# A nanobody for a nickel ABC transporter ATP-binding protein

How do you grip a surface where greasy side chains sit among charges of both signs? That is the problem at this largely helical site on a nickel ABC transporter ATP-binding protein from Paenibacillaceae, where leucines and a valine lie between glutamates and lysines.

Here is the target: MSLLVVNQVTKTYGSSGWSRTGKQAGSGVTDVTFQVEPGMCLGILGESGAGKSTLGKIVLGLLPPDSGSVGFQGMDLYRSDRHTRKRLRRDLQVVFQDCYSAVNPRMTVKQIIGEPLRNYERLSAKEEKLVIAELLETVGLATTDMEKMPDQMSGGQLQRVNIARAIALKPKMIVLDEPVSSLDMIVQKQILYHLRELKEKIGLSYLFISHDVLAVNVLSDEVAIIERGRIVETMETAHMFHCVHPASKRIIHG

And here is our starting nanobody: EVQLVESGGGLVQPGGSLTLSCAASGFTVSTAIMAWYRQAPGKKRELVAGILTAGTTYYMDSVKGRFTISRDNAKNSVYLQMNSLRAEDTAVYYCAAYSLSVGGNDYWGQGTLVTVSS

Backbone model:
């Protein structure tokens, strides 16, 4: 049974594709279909403006599509009742590109990672601390880091904190939205290998949104090429350099 | 089928020592947070000690320096060495496991009674 099923999803921004605040609403998607199997990572690879951000929001339940459906664990994310959606949200988490904007700068690492635990669990303060210490070690940080503030951490360290927060509720799936794009090359490689280890160790599934061919090659089991809001080719990552679609060749080889 | 089976409880004099054992089956103890809890009559169950997957240990303040949690991966077992026992340590002691794995559950043993009395 597939964990995530995106079926013929379309989201267009008509003649006024801008928000009321004047901010661009993003690039749309058209007739997008794909699925993610449990324990697998699907890479969504495309250039800026290809619809990756819109697709990520749709998969997360944050932006209803104009047509099509998004199924998670066999249930429709947008047509389920409130109680079902809360349960599904526990199992579907996200790591965003900008690690600093993803956190409250006045919270300690302990408070950041502990927030989902406090919202969904009934742990004593001592139990929570034990779980947070485990999560820190799991993402390669020292347990003493739990008292630090975000401005005392490097971008790579703070992204590891965001990963720890994302895995805190034992989710089935994490959407990784350009998770390393703002980090230096050495740190990117370290985090990508760590995410791969986490997938294998704890059984996570990923939807990995990226423009970086090498990152997709490292982390993904399958790759789907998105261009101008459409999936143009999907293949096993082991065969990605044998892609056939012109857009795929341009992105992967070019 | 996951099971946690505690043993080693009993009656002991103040100042004495006791070793509790927790034998696990159905999972590998090194893949979970392993912990000892205790519950005295009329009191809430409280965390006594924990050992993280990497081996880092945690202790409640009142037992720090007296109790030692350890893990034997070859025997798939966790131990609580209790020294310098006091009357206030009298409780039913439970072994527990908390897994980070997708779909993982929290697991509890049935408990073993420790009585510290003259």
């Amino acid at each position: 049974m597939s964990l995530l099923v995106v079926n013929q999803v379309t989201k267009t921004y008509g003649s006024s594709g801008w928000s009321r605040t004047g901010k661009q609403a993003g690039s749309g998607v058209t007739d997008v279909t794909f699925q993610v199997e449990p324990g697998m990572c699907l890479g969504i690879l495309g250039e800026s403006g290809a619809g990756k951000s819109t697709l990520g929001k749709i998969v997360l339940g944050l932006l209803p599509p104009d047509s099509g459906s998004v199924g998670f664990q066999g249930m429709d994310l947008y047509r389920s009742d409130r109680h079902t959606r809360k349960r599904l949200r526990r199992d579907l988490q996200v790591v965003f590109q900008d690690c600093y904007s993803a956190v409250n700068p006045r919270m300690t690492v302990k408070q950041i990672i502990g927030e989902p635990l406090r919202n969904y669990e009934r742990l004593s303060a001592k139990e929570e601390k034990l779980v947070i210490a485990e999560l820190l070690e799991t993402v390669g940080l020292a347990t003493t880091d739990m008292e630090k503030m975000p401005d005392q951490m490097s971008g790579g360290q703070l992204q590891r904190v965001n990963i720890a927060r994302a895995i805190a509720l034992k989710p089935k799936m994490i959407v990784l939205d350009e998770p390393v794009s703002s980090l230096d090359m050495i740190v990117q490689k370290q985090i990508l290998y760590h995410l791969r280890e986490l997938k294998e160790k704890i059984g996570l599934s990923y939807l990995f949104i990226s423009h970086d061919v090498l990152a997709v090659n490292v982390l993904s089991d399958e790759v789907a090429i998105i261009e101008r809001g459409r999936i143009v080719e999907t293949m096993e990552t082991a065969h990605m350099f044998h892609c056939v679609h012109p857009a795929s060749k341009r992105i992967i080889h070019g | 089928e996951v099971q946690l089976v505690e043993s080693g409880g009993g009656l002991v004099q103040p100042g004495g020592s006791l070793t509790l054992s927790c034998a696990a089956s159905g999972f590998t103890v090194s893949t979970a947070i392993m912990a000892w809890y205790r519950q005295a009559p009329g009191k809430k169950r409280e965390l006594v000690a924990g050992i993280l997957t990497a081996g880092t240990t945690y202790y409640m303040d009142s037992v720090k320096g007296r109790f030692t949690i350890s893990r034997d991966n070859a025997k798939n077992s966790v131990y609580l060495q209790m020294n310098s026992l006091r009357a206030e340590d009298t409780a039913v002691y439970y072994c527990a496991a908390y897994s980070l794995s997708v779909g993982g559950n929290d697991y509890w043993g049935q408990g073993t009674l420790v009585t510290v009395s003259s």

Every structure and outcome here is computed, and none has been checked at the bench. Numbering runs sequentially along each chain, without an antibody scheme. Each trial modifies the best variant so far, the working design, and is compared with it.

## Trial 1: Y58D

We begin in CDR2, where Y58 rests against the target's L130. With aspartate there, predicted affinity is higher, and we keep the edit. D58 only grazes target K129 and L130, so the gain may come from placing a negative charge near the helix's lysines.

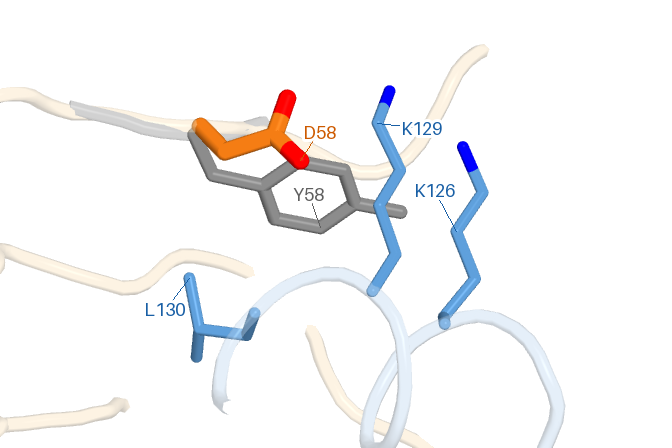
Y58D, with the old side chain gray, the new one orange, and target K126, K129 and L130 blue. Each close-up shows one of several predicted models, with close polar atoms joined by dashes; the description keeps to bonds found in a majority of the models.

## Trial 2: L52Q, T56Y, L100D and S101F

In CDR2, L52 covers target L130, A133 and E134, and T56 hydrogen-bonds to E137. In CDR3, L100 lies against target E134, L135 and T138, while S101 brushes K170, K201 and I202. Changing all four makes the modelled interface deteriorate sharply. No reliable pose emerges. Making two packing leucines polar is a plausible cause, but the edits aren't separated here.

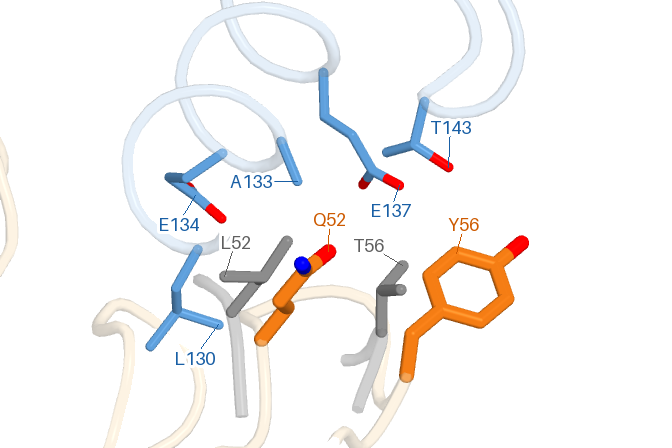
L52Q and T56Y beside target L130, A133, E134 and E137.

## Trial 3: L52D

Now take L52 alone, on its patch of target L130, A133 and E134. The aspartate variant is predicted to bind far more weakly, and it cannot be placed with confidence. A carboxylate would probably give up nonpolar packing and repel E134.

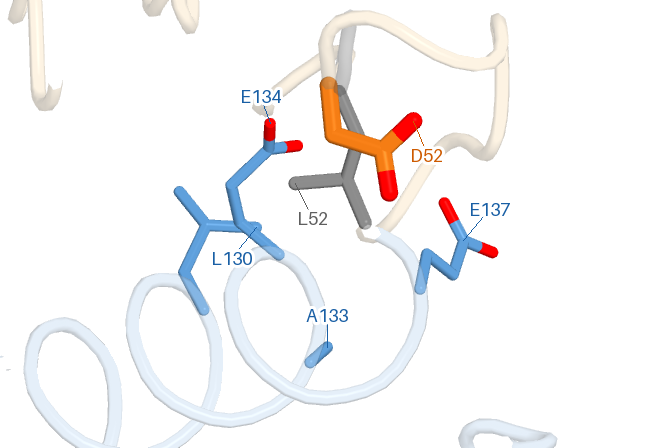
L52D, laid onto the earlier design's pose, with target L130, A133, E134 and E137.

## Trial 4: Y98R

Over in CDR3, Y98 leans on target V131 and K170. Arginine outperforms it in silico and joins the working design. R98 still touches V131 and adds a salt bridge to target E121, which apparently outweighs bringing a positive charge close to K170.

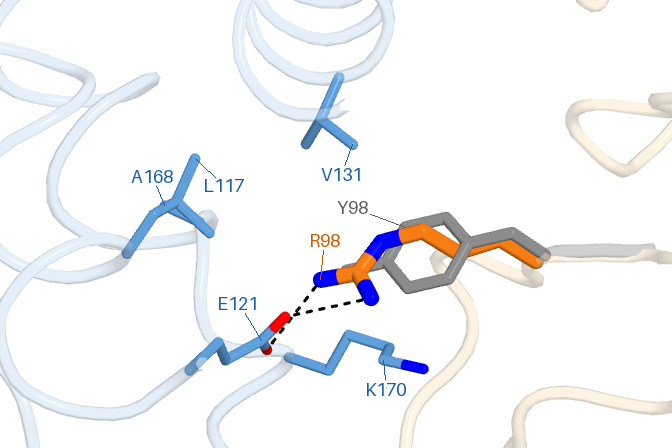
Y98R among target L117, E121, V131 and K170.

## Trial 5: N105K

N105, also in CDR3, hardly reaches target K170. Lysine leaves predicted affinity about the same, so asparagine stays. The new side chain is just as marginal a contact, which may be why its charge matters little.

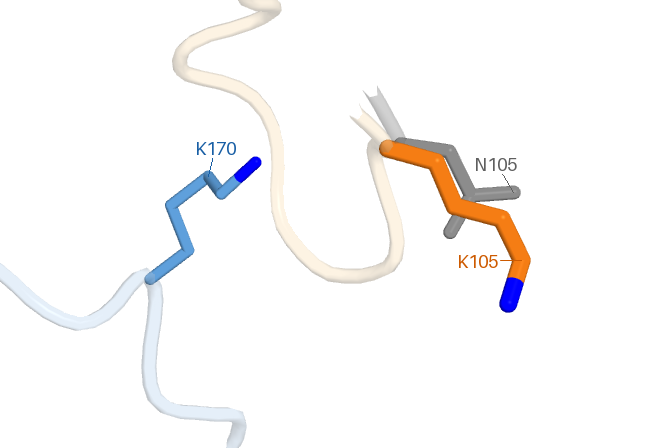
N105K near target K170.

## Trial 6: D106W

Next door, D106 forms a salt bridge with target K170. Put tryptophan there and predicted affinity is lower. The ring merely skims target L123, E127 and L130, while the binder's L100 and V102 lose some packing, although L100 picks up K170. Those glancing contacts seem poor payment for what is lost.

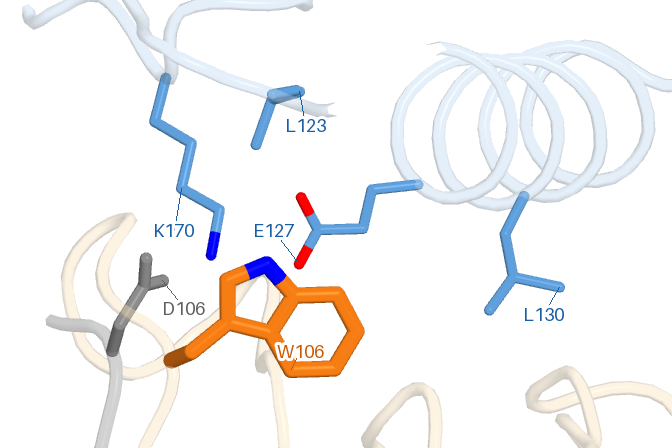
D106W with target L123, E127, L130 and K170.

## Trial 7: D106E

What if the acid paired with target K170 grows by one carbon? The variant performs about equally in silico, and we retain aspartate. E106 loses the salt bridge and sits near the like-charged target E121, so the contacts don't explain the tie.

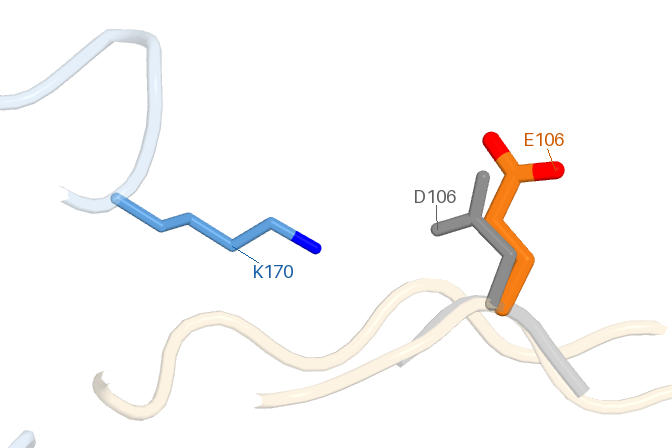
D106E beside target K170.

## Trial 8: L52V, T56N, L100V and D106G

Here L52 starts on its usual patch, T56 bonds to target E137, L100 touches E134 and T138, and D106 pairs with K170. The combined variant underperforms badly in silico. V52 no longer reaches target A133, V100 loses T138, N56 drops the hydrogen bond, and G106 makes no lasting contact. The binder's V102 also loses its backbone bond to target I202. Despite a few gains elsewhere, these losses probably add up.

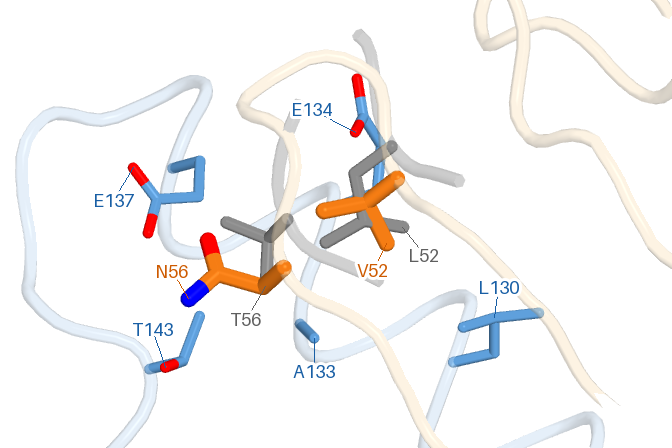
L52V and T56N facing target L130, A133, E134 and E137.

## Trial 9: G104Q

G104 in CDR3 hydrogen-bonds to target K170 through its backbone. With glutamine, the modelled interface holds level, and we leave the edit behind. The bond survives, presumably because it needs no particular side chain.

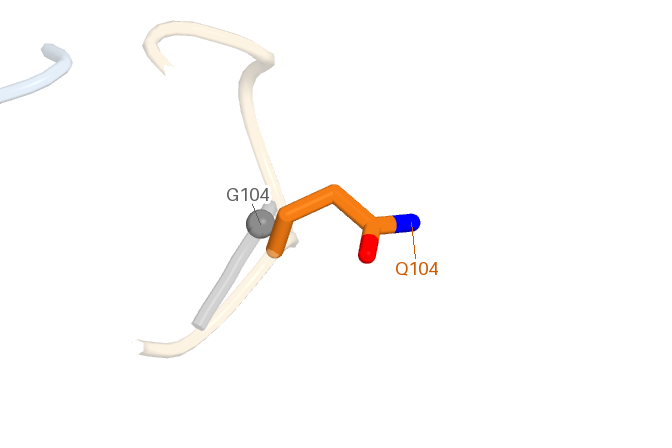
G104Q, with no target residue close enough to be drawn.

## Trial 10: L52F, R98L, L100W and N105R

This trial enlarges both leucines that touch target E134, removes R98's bridge to E121, and replaces N105 at the fringe of K170. Predicted affinity is far lower. We get no trustworthy pose, so crowding by the rings and loss of the charge pair remain guesses.

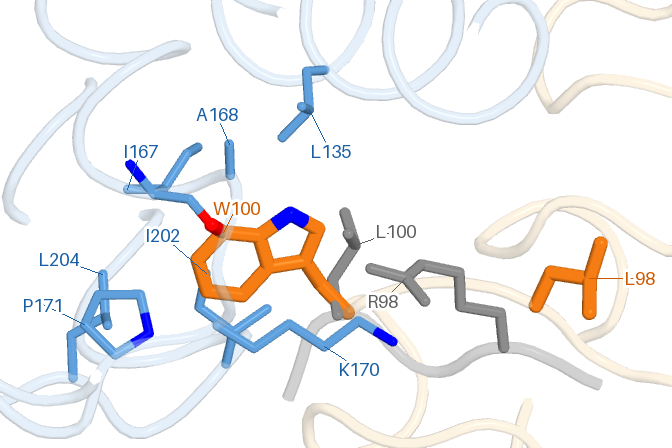
L100W and R98L with target L135, I167, K170, I202 and L204.

## Trial 11: A54K, D58Y, S101R and G104S

In the working design's CDR2, A54 grazes target E137, and D58 now forms a salt bridge with K126. In CDR3, S101 lightly touches target K170, K201 and I202, and G104 bonds to K170. With all four changed, the modelled interface improves, and we carry them forward.

K54 lies against target E137 and hydrogen-bonds to its backbone. R101 bonds to the backbone of target K201, and S104 adds another hydrogen bond to K170. The restored Y58 trades the salt bridge for packing on target L130 and A133. The added hydrogen bonds may explain the gain, but we can't credit any one edit. Remember that aspartate beat this tyrosine when tried alone.

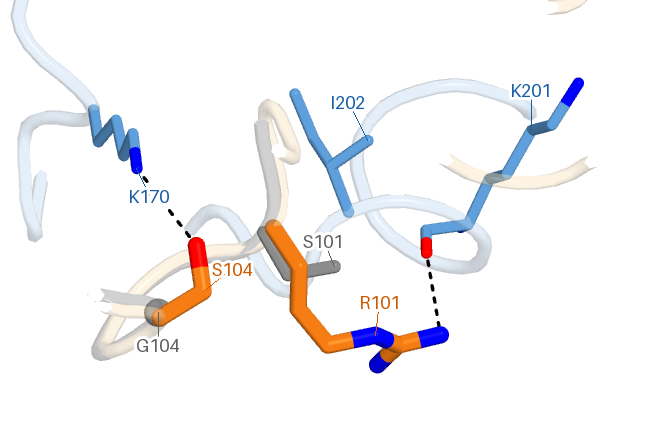
S101R and G104S alongside target K170, K201 and I202.

## Trial 12: L52F

We return to L52 and its target partners L130, A133 and E134. With phenylalanine as the only edit, the nanobody is predicted to bind much more weakly. The ring touches the same residues, so contacts alone don't tell us why. Perhaps its size and flat shape fit poorly.

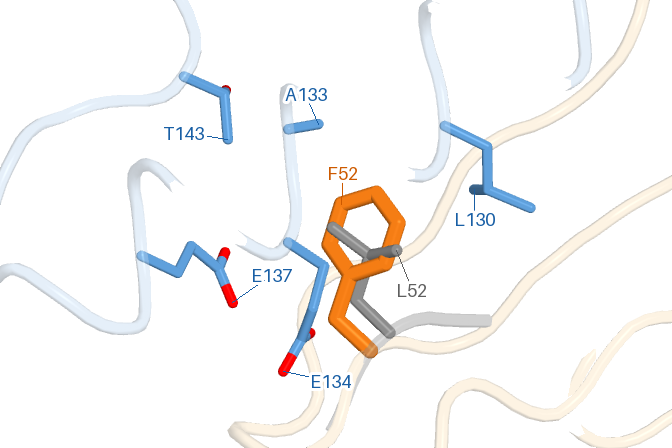
L52F against target L130, A133, E134 and E137.

## Trial 13: Y58F

Y58, lying on target L130 and A133, now loses its hydroxyl. Predicted affinity is essentially unchanged, and tyrosine stays. F58 packs against the same pair, suggesting that the ring does the work.

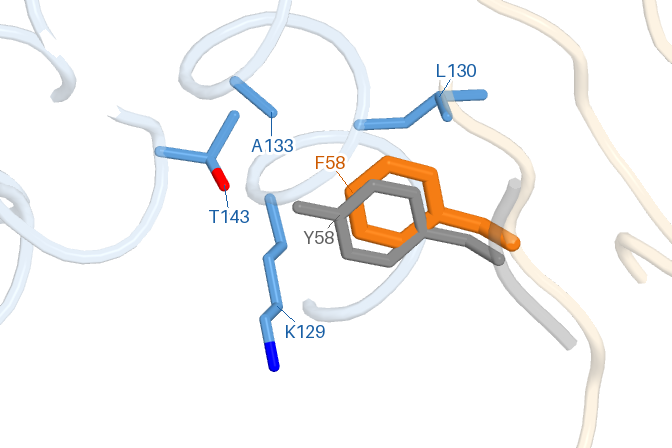
Y58F near target K129, L130 and A133.

## Trial 14: I33L, Y58W, R98Q and D106S

I33 in CDR1 contacts target L130, V131 and E134, and Y58 covers L130 and A133. R98 and D106 bridge to target E121 and K170, respectively. Replacing all four gives a variant that underperforms in silico. L33 loses target E134, W58 shifts from A133 to K126, and both salt bridges disappear. The missing charge pairs are likely contributors, though packing suffers too.

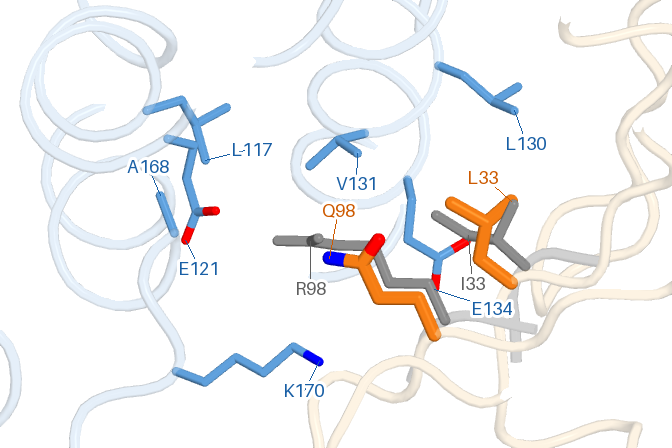
I33L and R98Q among target E121, L130, V131, E134 and K170.

## What this target wants

The best design overall comes from trial 11: EVQLVESGGGLVQPGGSLTLSCAASGFTVSTAIMAWYRQAPGKKRELVAGILTKGTTYYMDSVKGRFTISRDNAKNSVYLQMNSLRAEDTAVYYCAARSLRVGSNDYWGQGTLVTVSS

It differs from the start by A54K, Y98R, S101R and G104S, and its predicted affinity is far higher.

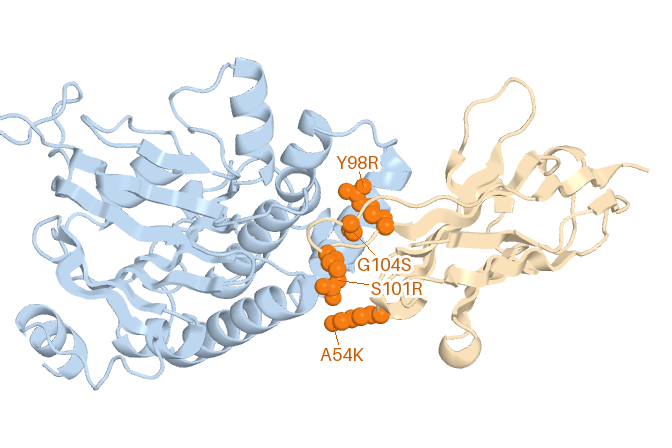
The final complex, target pale blue and binder pale orange, with side chains that differ from the start as orange spheres.

The predictions favor a nonpolar core, with the binder's I33, L47, L52 and L100 along the target helix bearing L130 and E134. Position 52 looks especially demanding: aspartate and phenylalanine each fall far below leucine. Leucine also looks prudent at 100, though it was only changed alongside other edits.

Around that core, the models favor polar partners: arginine at 98 for target E121, and an acid at 106. The binder's Y37, T53 and T56 hydrogen-bond to target glutamates, S99 and V102 hold target loops through their backbones, and K54, R101 and S104 are supported as a group. Positions 58, 104 and 105 show some latitude.

So, for predicted affinity, avoid an acid or a bulky ring at 52 and tryptophan at 106, and be wary of giving up several packing contacts or salt bridges at once.